The surface this binder covered was mostly helical: a stretch near the target's N-terminus and another near its C-terminus, with a little strand and loop alongside. The target was a RelE/ParE family toxin from a type II toxin-antitoxin system of Prevotellaceae, and the binder was a nanobody. Nothing was measured here; every structure and outcome came from a computer prediction.

Here is the target: MELRWLPFASEQLRADMQYVVDNFGEITAKKSLRRILDKVNELRKNPDIGIWDKKFSSDGIKVRHLNIGPNMVFYLIDRYEVVVIAVMHCKQSSYVINRAIRYALKNFFES

And here is the starting nanobody: QVQLVESGGGLVQPGRSLRLSCAASGYNSPLYYMAWYRQAPGKQRELVASILLGGSTEYADSVKGRFTISRDNGKNTVYLQMNSLKPEDTAVYYCNVNYTRYWGQGTQVTVSS

The predicted pose of the binder on its target:
């Protein structure tokens, strides 16, 4: 499978890693980033390993997420590619997370 | 460092107006989504208004027609014009960018007779 990141998701990842730099240092941030990128890269061969998010899934679009430490990486499978649509921290409220994922889906379909 | 700094809160009487500002600094990326949330004591943080990079806006039903969100992309700043303030608008107001875990310290708005 091809792997693609929406620009919105890439910017979320950058901000989350900057938070880790600011609070825990660059070495910790680098380790966290590598762990996230390695796990997300596994989706190229094993796209179904994420937890299925029924509430965001519809009409042939299945939304899944990976839990990688405190980070939730949301993705969908579209034809021949896996698309990372959002990166959220697990401590954010479900209200904020739900809104972010719905924005990310709108962004994907309008691109 | 990334910072979000809210300002413009205060104590006002019902029916008065306030204008909130939030400056985002230390960002090297596009600010696709800017928003104002609020949190009253004992309640969950809730969306008040949001604005996308292209200018599209969304408002909570409780503030439609009274509040206006705007942004200055050159200054990475989002504003909330709050008119016809009610006691129910009393809360700490926070801004957020791109749904990240960065939140400012908030600015208190108190509407009391």
């Amino acid at each position: 499978m091809e792997l693609r990141w929406l620009p919105f998701a890439s910017e979320q990842l950058r901000a989350d890693m900057q938070y880790v730099v600011d609070n825990f240092g660059e070495i910790t941030a680098k380790k966290s980033l590598r762990r996230i990128l390695d796990k997300v890269n596994e989706l190229r061969k094993n796209p179904d390993i994420g937890i299925w998010d029924k509430k965001f899934s519809s009409d042939g679009i299945k939304v899944r997420h990976l839990n990688i430490g405190p980070n939730m990486v949301f993705y969908l499978i579209d034809r021949y590619e896996v698309v990372v649509i959002a990166v959220m921290h697990c401590k954010q409220s479900s209200y904020v997370i739900n809104r972010a994922i719905r924005y990310a889906l709108k962004n994907f379909f309008e691109s | 460092q990334v910072q979000l700094v809210e300002s413009g809160g205060g104590l006002v009487q019902p029916g008065r107006s306030l204008r909130l500002s939030c400056a985002a600094s230390g960002y090297n990326s596009p600010l696709y989504y800017m928003a104002w949330y609020r949190q009253a004591p004992g309640k969950q943080r809730e969306l008040v208004a949001s604005i996308l990079l292209g200018g599209s806006t969304e408002y909570a039903d409780s503030v439609k027609g009274r509040f206006t969100i705007s942004r200055d992309n050159g200054k990475n700043t989002v504003y909330l014009q709050m008119n016809s303030l009610k006691p129910e608008d009393t809360a700490v107001y926070y801004c957020n960018v791109n749904y990240t875990r960065y939140w400012g310290q908030g600015t208190q708005v108190t509407v009391s007779s």

Numbering runs sequentially along each chain, with no antibody scheme. Each candidate was built on the best design so far, the incumbent.

The first candidate was T100S/Y102V, in CDR3. Thr100 touched target Ala15 and made a backbone hydrogen bond to target Gln92, while Tyr102 lay against target Tyr19 and bonded to its backbone. The predicted outcome was a large gain in binding, and this became the incumbent. Ser100 kept only the bond, Val102 only the packing, and in CDR1 Tyr27 and Asn28 picked up target Ala15 and Glu11. Smaller side chains may have let the nanobody settle differently.

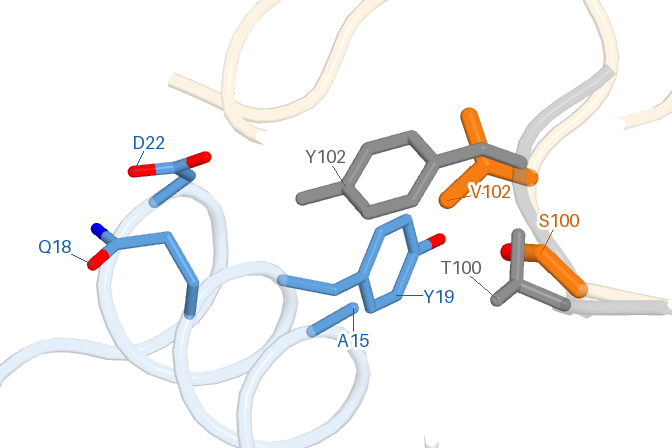
T100S/Y102V, old side chains gray and new ones orange, with target Ala15, Tyr19 and Asp22 in blue. Throughout, dashed lines are the polar contacts of just the one model drawn; only those that persist from model to model count as bonds in the text.

Y99H/R101L also changed CDR3. Tyr99 nestled among target Phe8, Met88, Val96 and their neighbors, and Arg101 touched target Tyr19 and hydrogen-bonded to target His89. This variant was predicted to bind far worse. It could not be placed reliably, though histidine plausibly filled that greasy patch poorly.

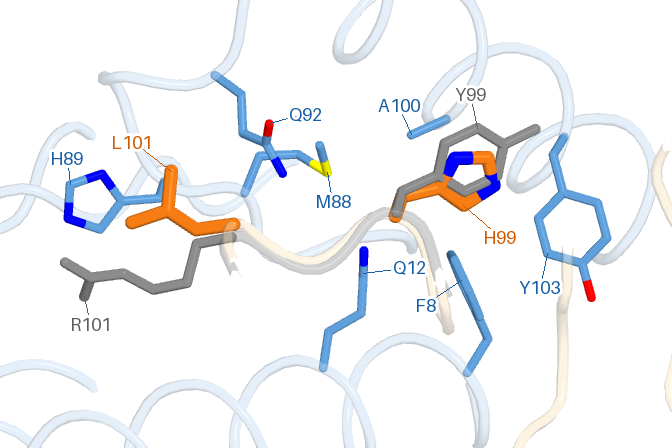
Y99H/R101L beside target Phe8, Met88 and His89.

In CDR1, Y27R/Y32F replaced Tyr27, which rested on target Ala15, and Tyr32, which covered target Pro7, Phe8 and Tyr103. With these substitutions, predicted binding fell sharply. The nanobody shifted, leaving Arg27 without a steady partner and Phe32 against other target residues, including Trp5 and Leu13. Either tyrosine may have helped hold the earlier position.

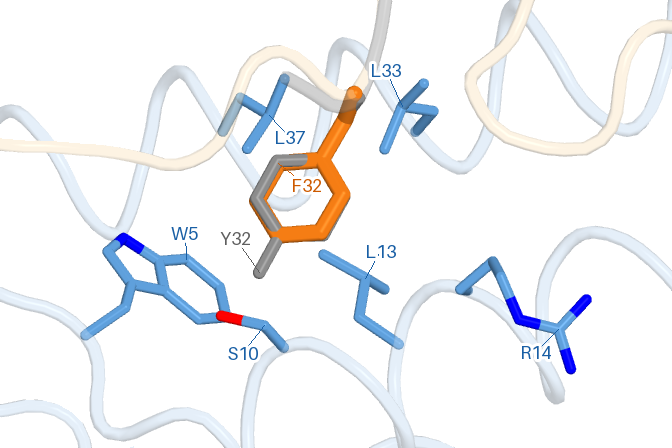
Y32F, with the binders superimposed, near target Trp5, Leu13 and Leu33.

Y27R/Y32S took the same rings off the same helix, this time with serine at 32. The call on predicted binding was strongly unfavorable. No dependable arrangement emerged, and since both candidates carried Arg27, the cost of serine remained unknown.

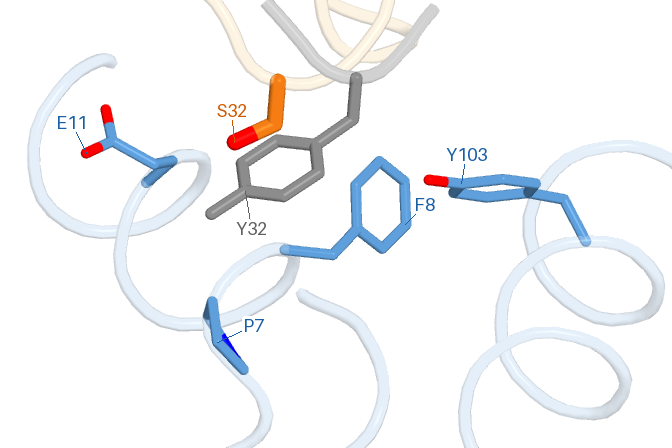
Y32S beside target Pro7, Phe8 and Tyr103.

L52T/V102Y changed CDR2's Leu52, which touched target Tyr103, and put tyrosine back in place of the valine on target Tyr19. The outcome was a loss of predicted binding. Thr52 only grazed its partner. Tyr102 hydrogen-bonded to target Tyr19 and Asp22, but binder Val2 and Gly26 lost their backbone bonds, so the larger ring may have unsettled its neighbors.

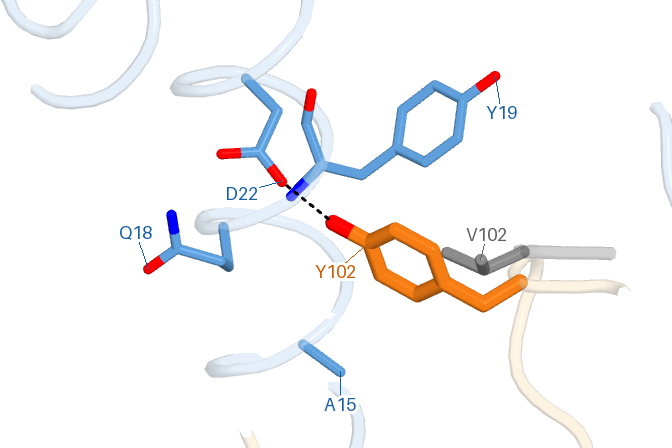
V102Y beside target Gln18, Tyr19 and Asp22.

N28P/Y33F lay in CDR1, where Asn28 hydrogen-bonded to target Glu11 and touched target Arg14, and Tyr33 just brushed target Arg99. The variant was modelled as a much weaker binder. Pro28 scarcely reached the target, Phe33 had no steady contact, and Gly26 lost its bond to target Arg14. Proline, rigid and lacking an amide hydrogen, probably disturbed the loop's backbone.

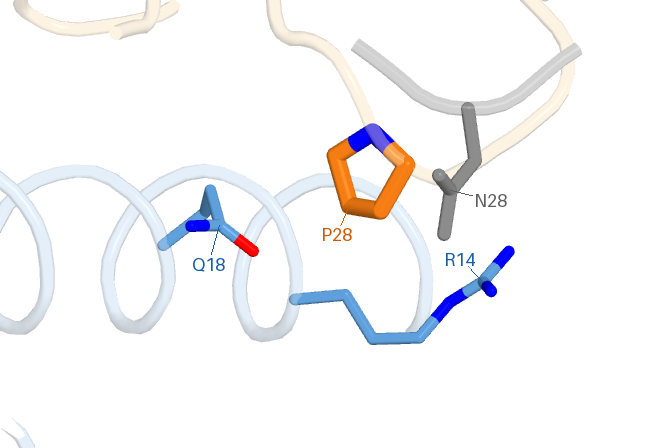
N28P, with the binders superimposed, near target Arg14 and Gln18.

In CDR3, N98I/R101Q replaced Asn98, which had a backbone bond to target Gln12, and the arginine on target Tyr19 and His89. With both in place, expected binding dropped steeply. The model found no convincing placement, so contacts could not explain the loss.

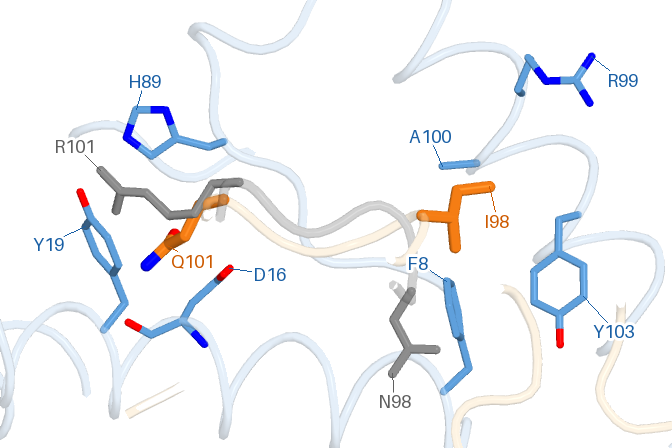
N98I/R101Q overlaid on the incumbent's pose, near target Phe8, Tyr19 and His89.

Y27V/Y32L exchanged the CDR1 rings on target Ala15 and around target Phe8 for aliphatic side chains. The computed verdict on binding was strongly unfavorable. The binding geometry was uncertain, but hydrophobicity alone seemed insufficient at one or both positions.

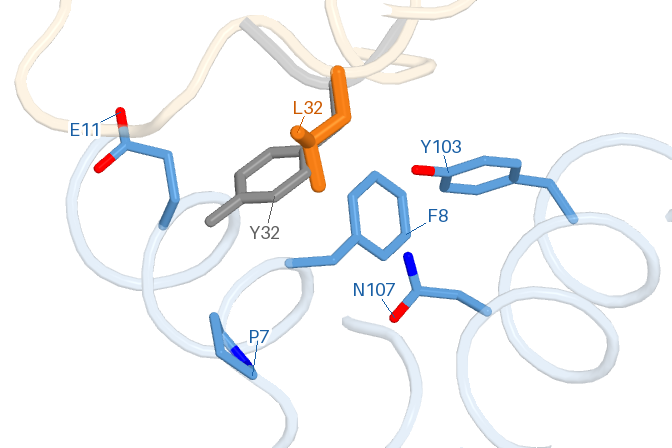
Y32L overlaid on the incumbent's pose, near target Pro7, Phe8 and Tyr103.

S50W/R101L enlarged CDR2's Ser50, which grazed target Arg99, and removed the arginine bonded to target His89. The outcome was a large predicted loss of binding, with no trustworthy complex to inspect. Tryptophan may have crowded the interface, although Leu101 had now appeared in two poor candidates.

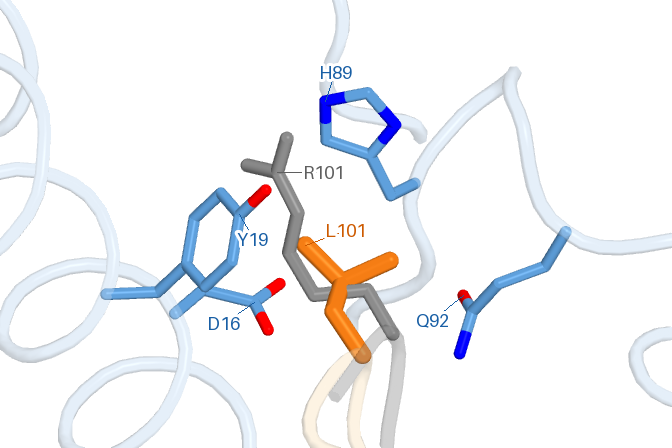
R101L beside target Asp16, Tyr19 and His89.

G26N/Y27H altered CDR1's Gly26, backbone-bonded to target Arg14, and the tyrosine on target Ala15. This variant was expected to bind far worse. Neither new residue held a steady contact, and binder Val2 and Asn28 lost backbone bonds, although Gln1 and Ser29 gained bonds. The loop may have needed glycine's flexibility, tyrosine's packing, or both.

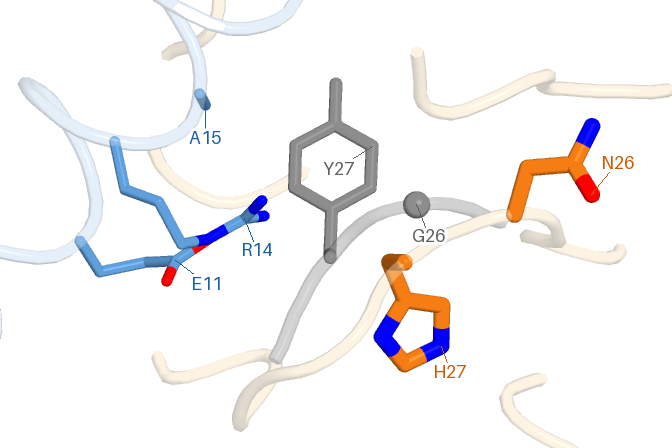
G26N/Y27H beside target Glu11, Arg14 and Ala15.

Y32W/V102L enlarged both the CDR1 ring on target Pro7, Phe8 and Tyr103 and the CDR3 valine on target Tyr19. When these went in, predicted binding went far down. The nanobody had no reliable placement, so crowding was only a guess.

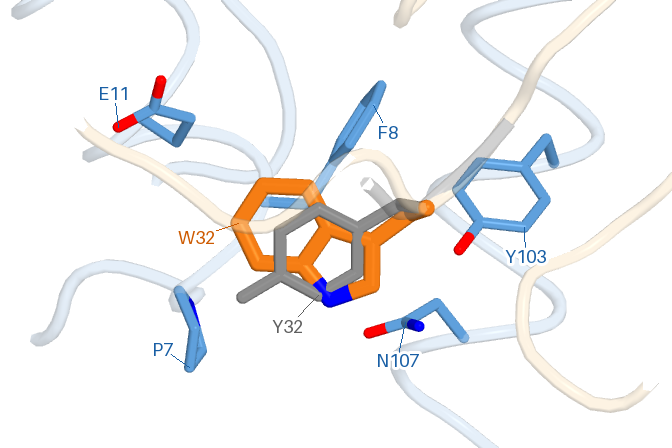
Y32W overlaid on the incumbent's pose, near target Pro7, Phe8 and Tyr103.

L52T/S100T changed the CDR2 leucine on target Tyr103 and the CDR3 serine backbone-bonded to target Gln92. The call on predicted binding was favorable, and this became the incumbent. Both threonines kept those contacts, Thr100 added packing against target Gln12, and binder Tyr33 now reached target Tyr103. The extra methyl at 100 may have helped. Because Thr52 was acceptable here, Tyr102 looked the likelier cause of the earlier L52T/V102Y loss.

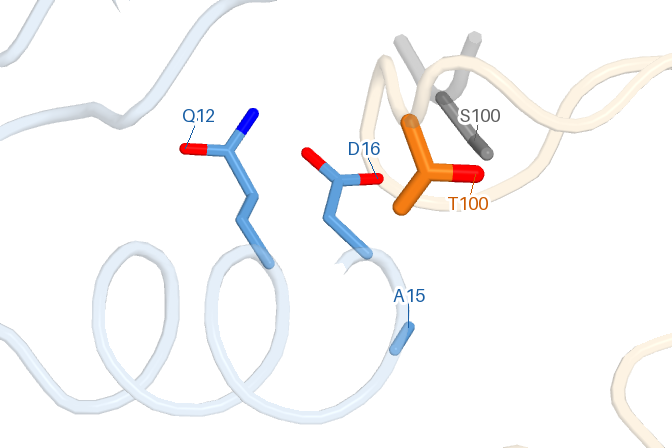
S100T beside target Gln12, Ala15 and Asp16.

Y27E/Y99E put glutamates where CDR1 touched target Ala15 and where CDR3 filled the patch around target Met88 and Val96. The outcome was a large loss in computed binding. The nanobody docked differently, with Glu27 lacking a steady partner and Glu99 over by target Tyr19, Phe24 and His89. Burying a charge in the original patch was probably too costly.

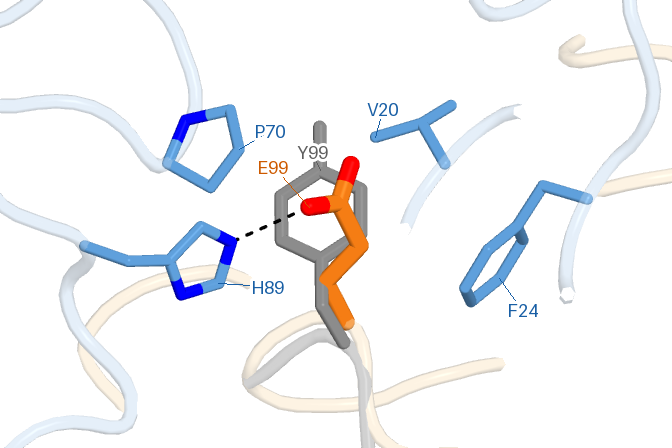
Y99E, with the binders superimposed, near target Phe24, Pro70 and His89.

In CDR2, T52A/E58N trimmed the threonine on target Tyr103 and neutralized Glu58, which formed a salt bridge with target Arg99. The variant was predicted to bind worse. Neither replacement kept a steady contact, suggesting that these shorter side chains fell short of the target's C-terminal helix.

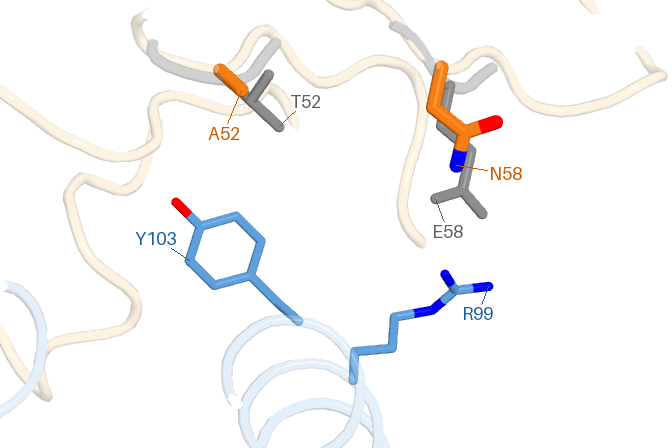
T52A/E58N beside target Arg99 and Tyr103.

Y33V/R101W replaced CDR1's Tyr33, on target Tyr103, and CDR3's Arg101, then against target Asp16, Tyr19 and His89. With this pair, predicted binding went up, giving a new incumbent. Val33 kept its partner. Trp101 retained a backbone bond to target Asp16 and lay against target His89, Lys91 and Gln92. Its broad ring may have offered packing that leucine and glutamine could not, though Val33 might have shared the credit.

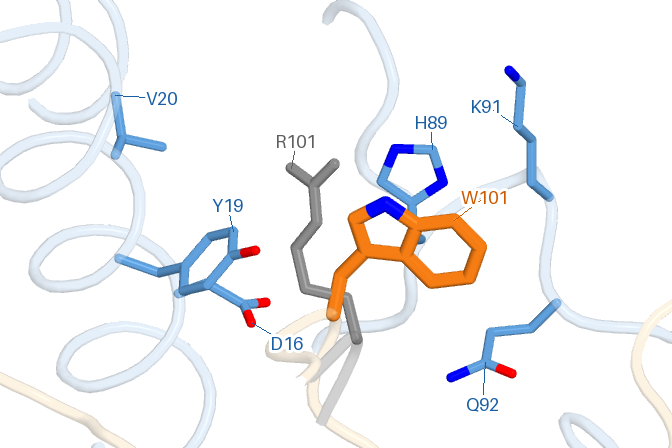
R101W beside target Asp16, His89, Lys91 and Gln92.

Y32E/Y99W changed the CDR1 tyrosine on target Pro7, Phe8 and Tyr103 and the CDR3 tyrosine on target Met88, Val96 and Ala100. The modelled effect on binding was unfavorable. Glu32 lost target Pro7 but hydrogen-bonded to target Tyr103 and Asn107, while Trp99 added target Phe8 and Arg99. Those contacts did not explain the loss; stripping water from the glutamate may have contributed.

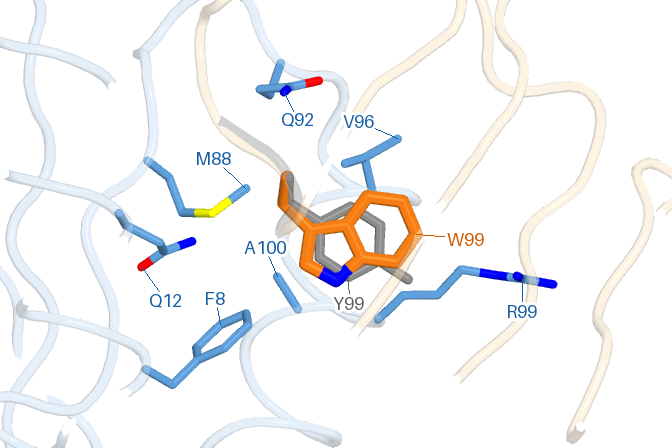
Y99W beside target Phe8, Met88, Val96 and Arg99.

N28Y/E58W put rings in place of the CDR1 asparagine bonded to target Glu11 and the CDR2 glutamate paired with target Arg99. The outcome was no real change in predicted binding, so the incumbent stayed. Tyr28 leaned on target Arg14, while Trp58 packed against target Tyr95 and Arg99 and hydrogen-bonded to the former. The new contacts apparently offset the lost ones.

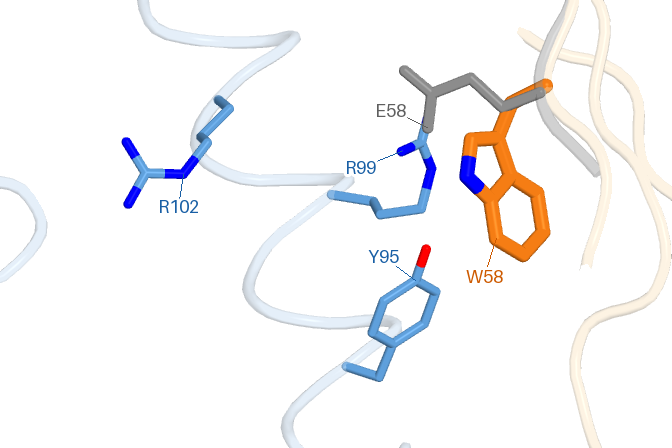
E58W beside target Tyr95, Arg99 and Arg102.

The best design was therefore the Y33V/R101W candidate. It differed from the start by Y33V/L52T/R101W/Y102V, with position 100 back at threonine, and it was predicted to bind far better, through a confidently modelled interface.

Here is its sequence: QVQLVESGGGLVQPGRSLRLSCAASGYNSPLYVMAWYRQAPGKQRELVASITLGGSTEYADSVKGRFTISRDNGKNTVYLQMNSLKPEDTAVYYCNVNYTWVWGQGTQVTVSS

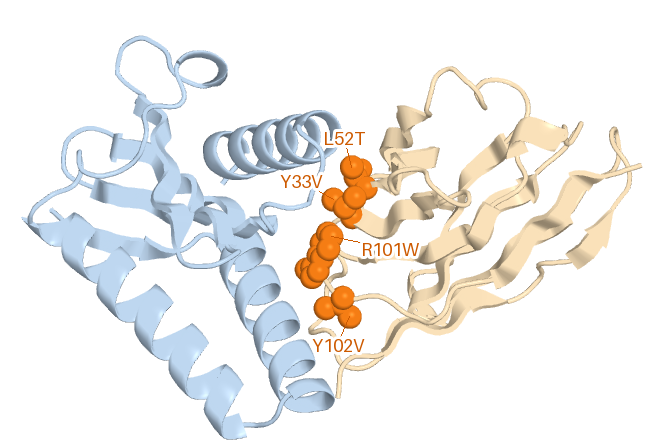
The final complex, target pale blue and nanobody pale orange, with side chains that differ from the start as orange spheres.

So what did this target want? Substitutions always came in pairs, which leaves each preference an inference. In CDR3, the predictions favored tyrosine at 99 against target Met88 and Val96, threonine at 100 by target Gln12, a broad aromatic at 101 along target His89 to Gln92, and a compact valine at 102 on target Tyr19.

In CDR1, they favored keeping Gly26, Tyr27 and Tyr32 along the target's N-terminal helix. Modest side chains at binder positions 33 and 52 sufficed for target Tyr103, and position 58 did best when it reached target Arg99, by charge or by packing. The predictions argued against proline at 28, charged replacements for the tyrosines at 27, 32 and 99, extra bulk at 102, and shortening both CDR2 contacts at once.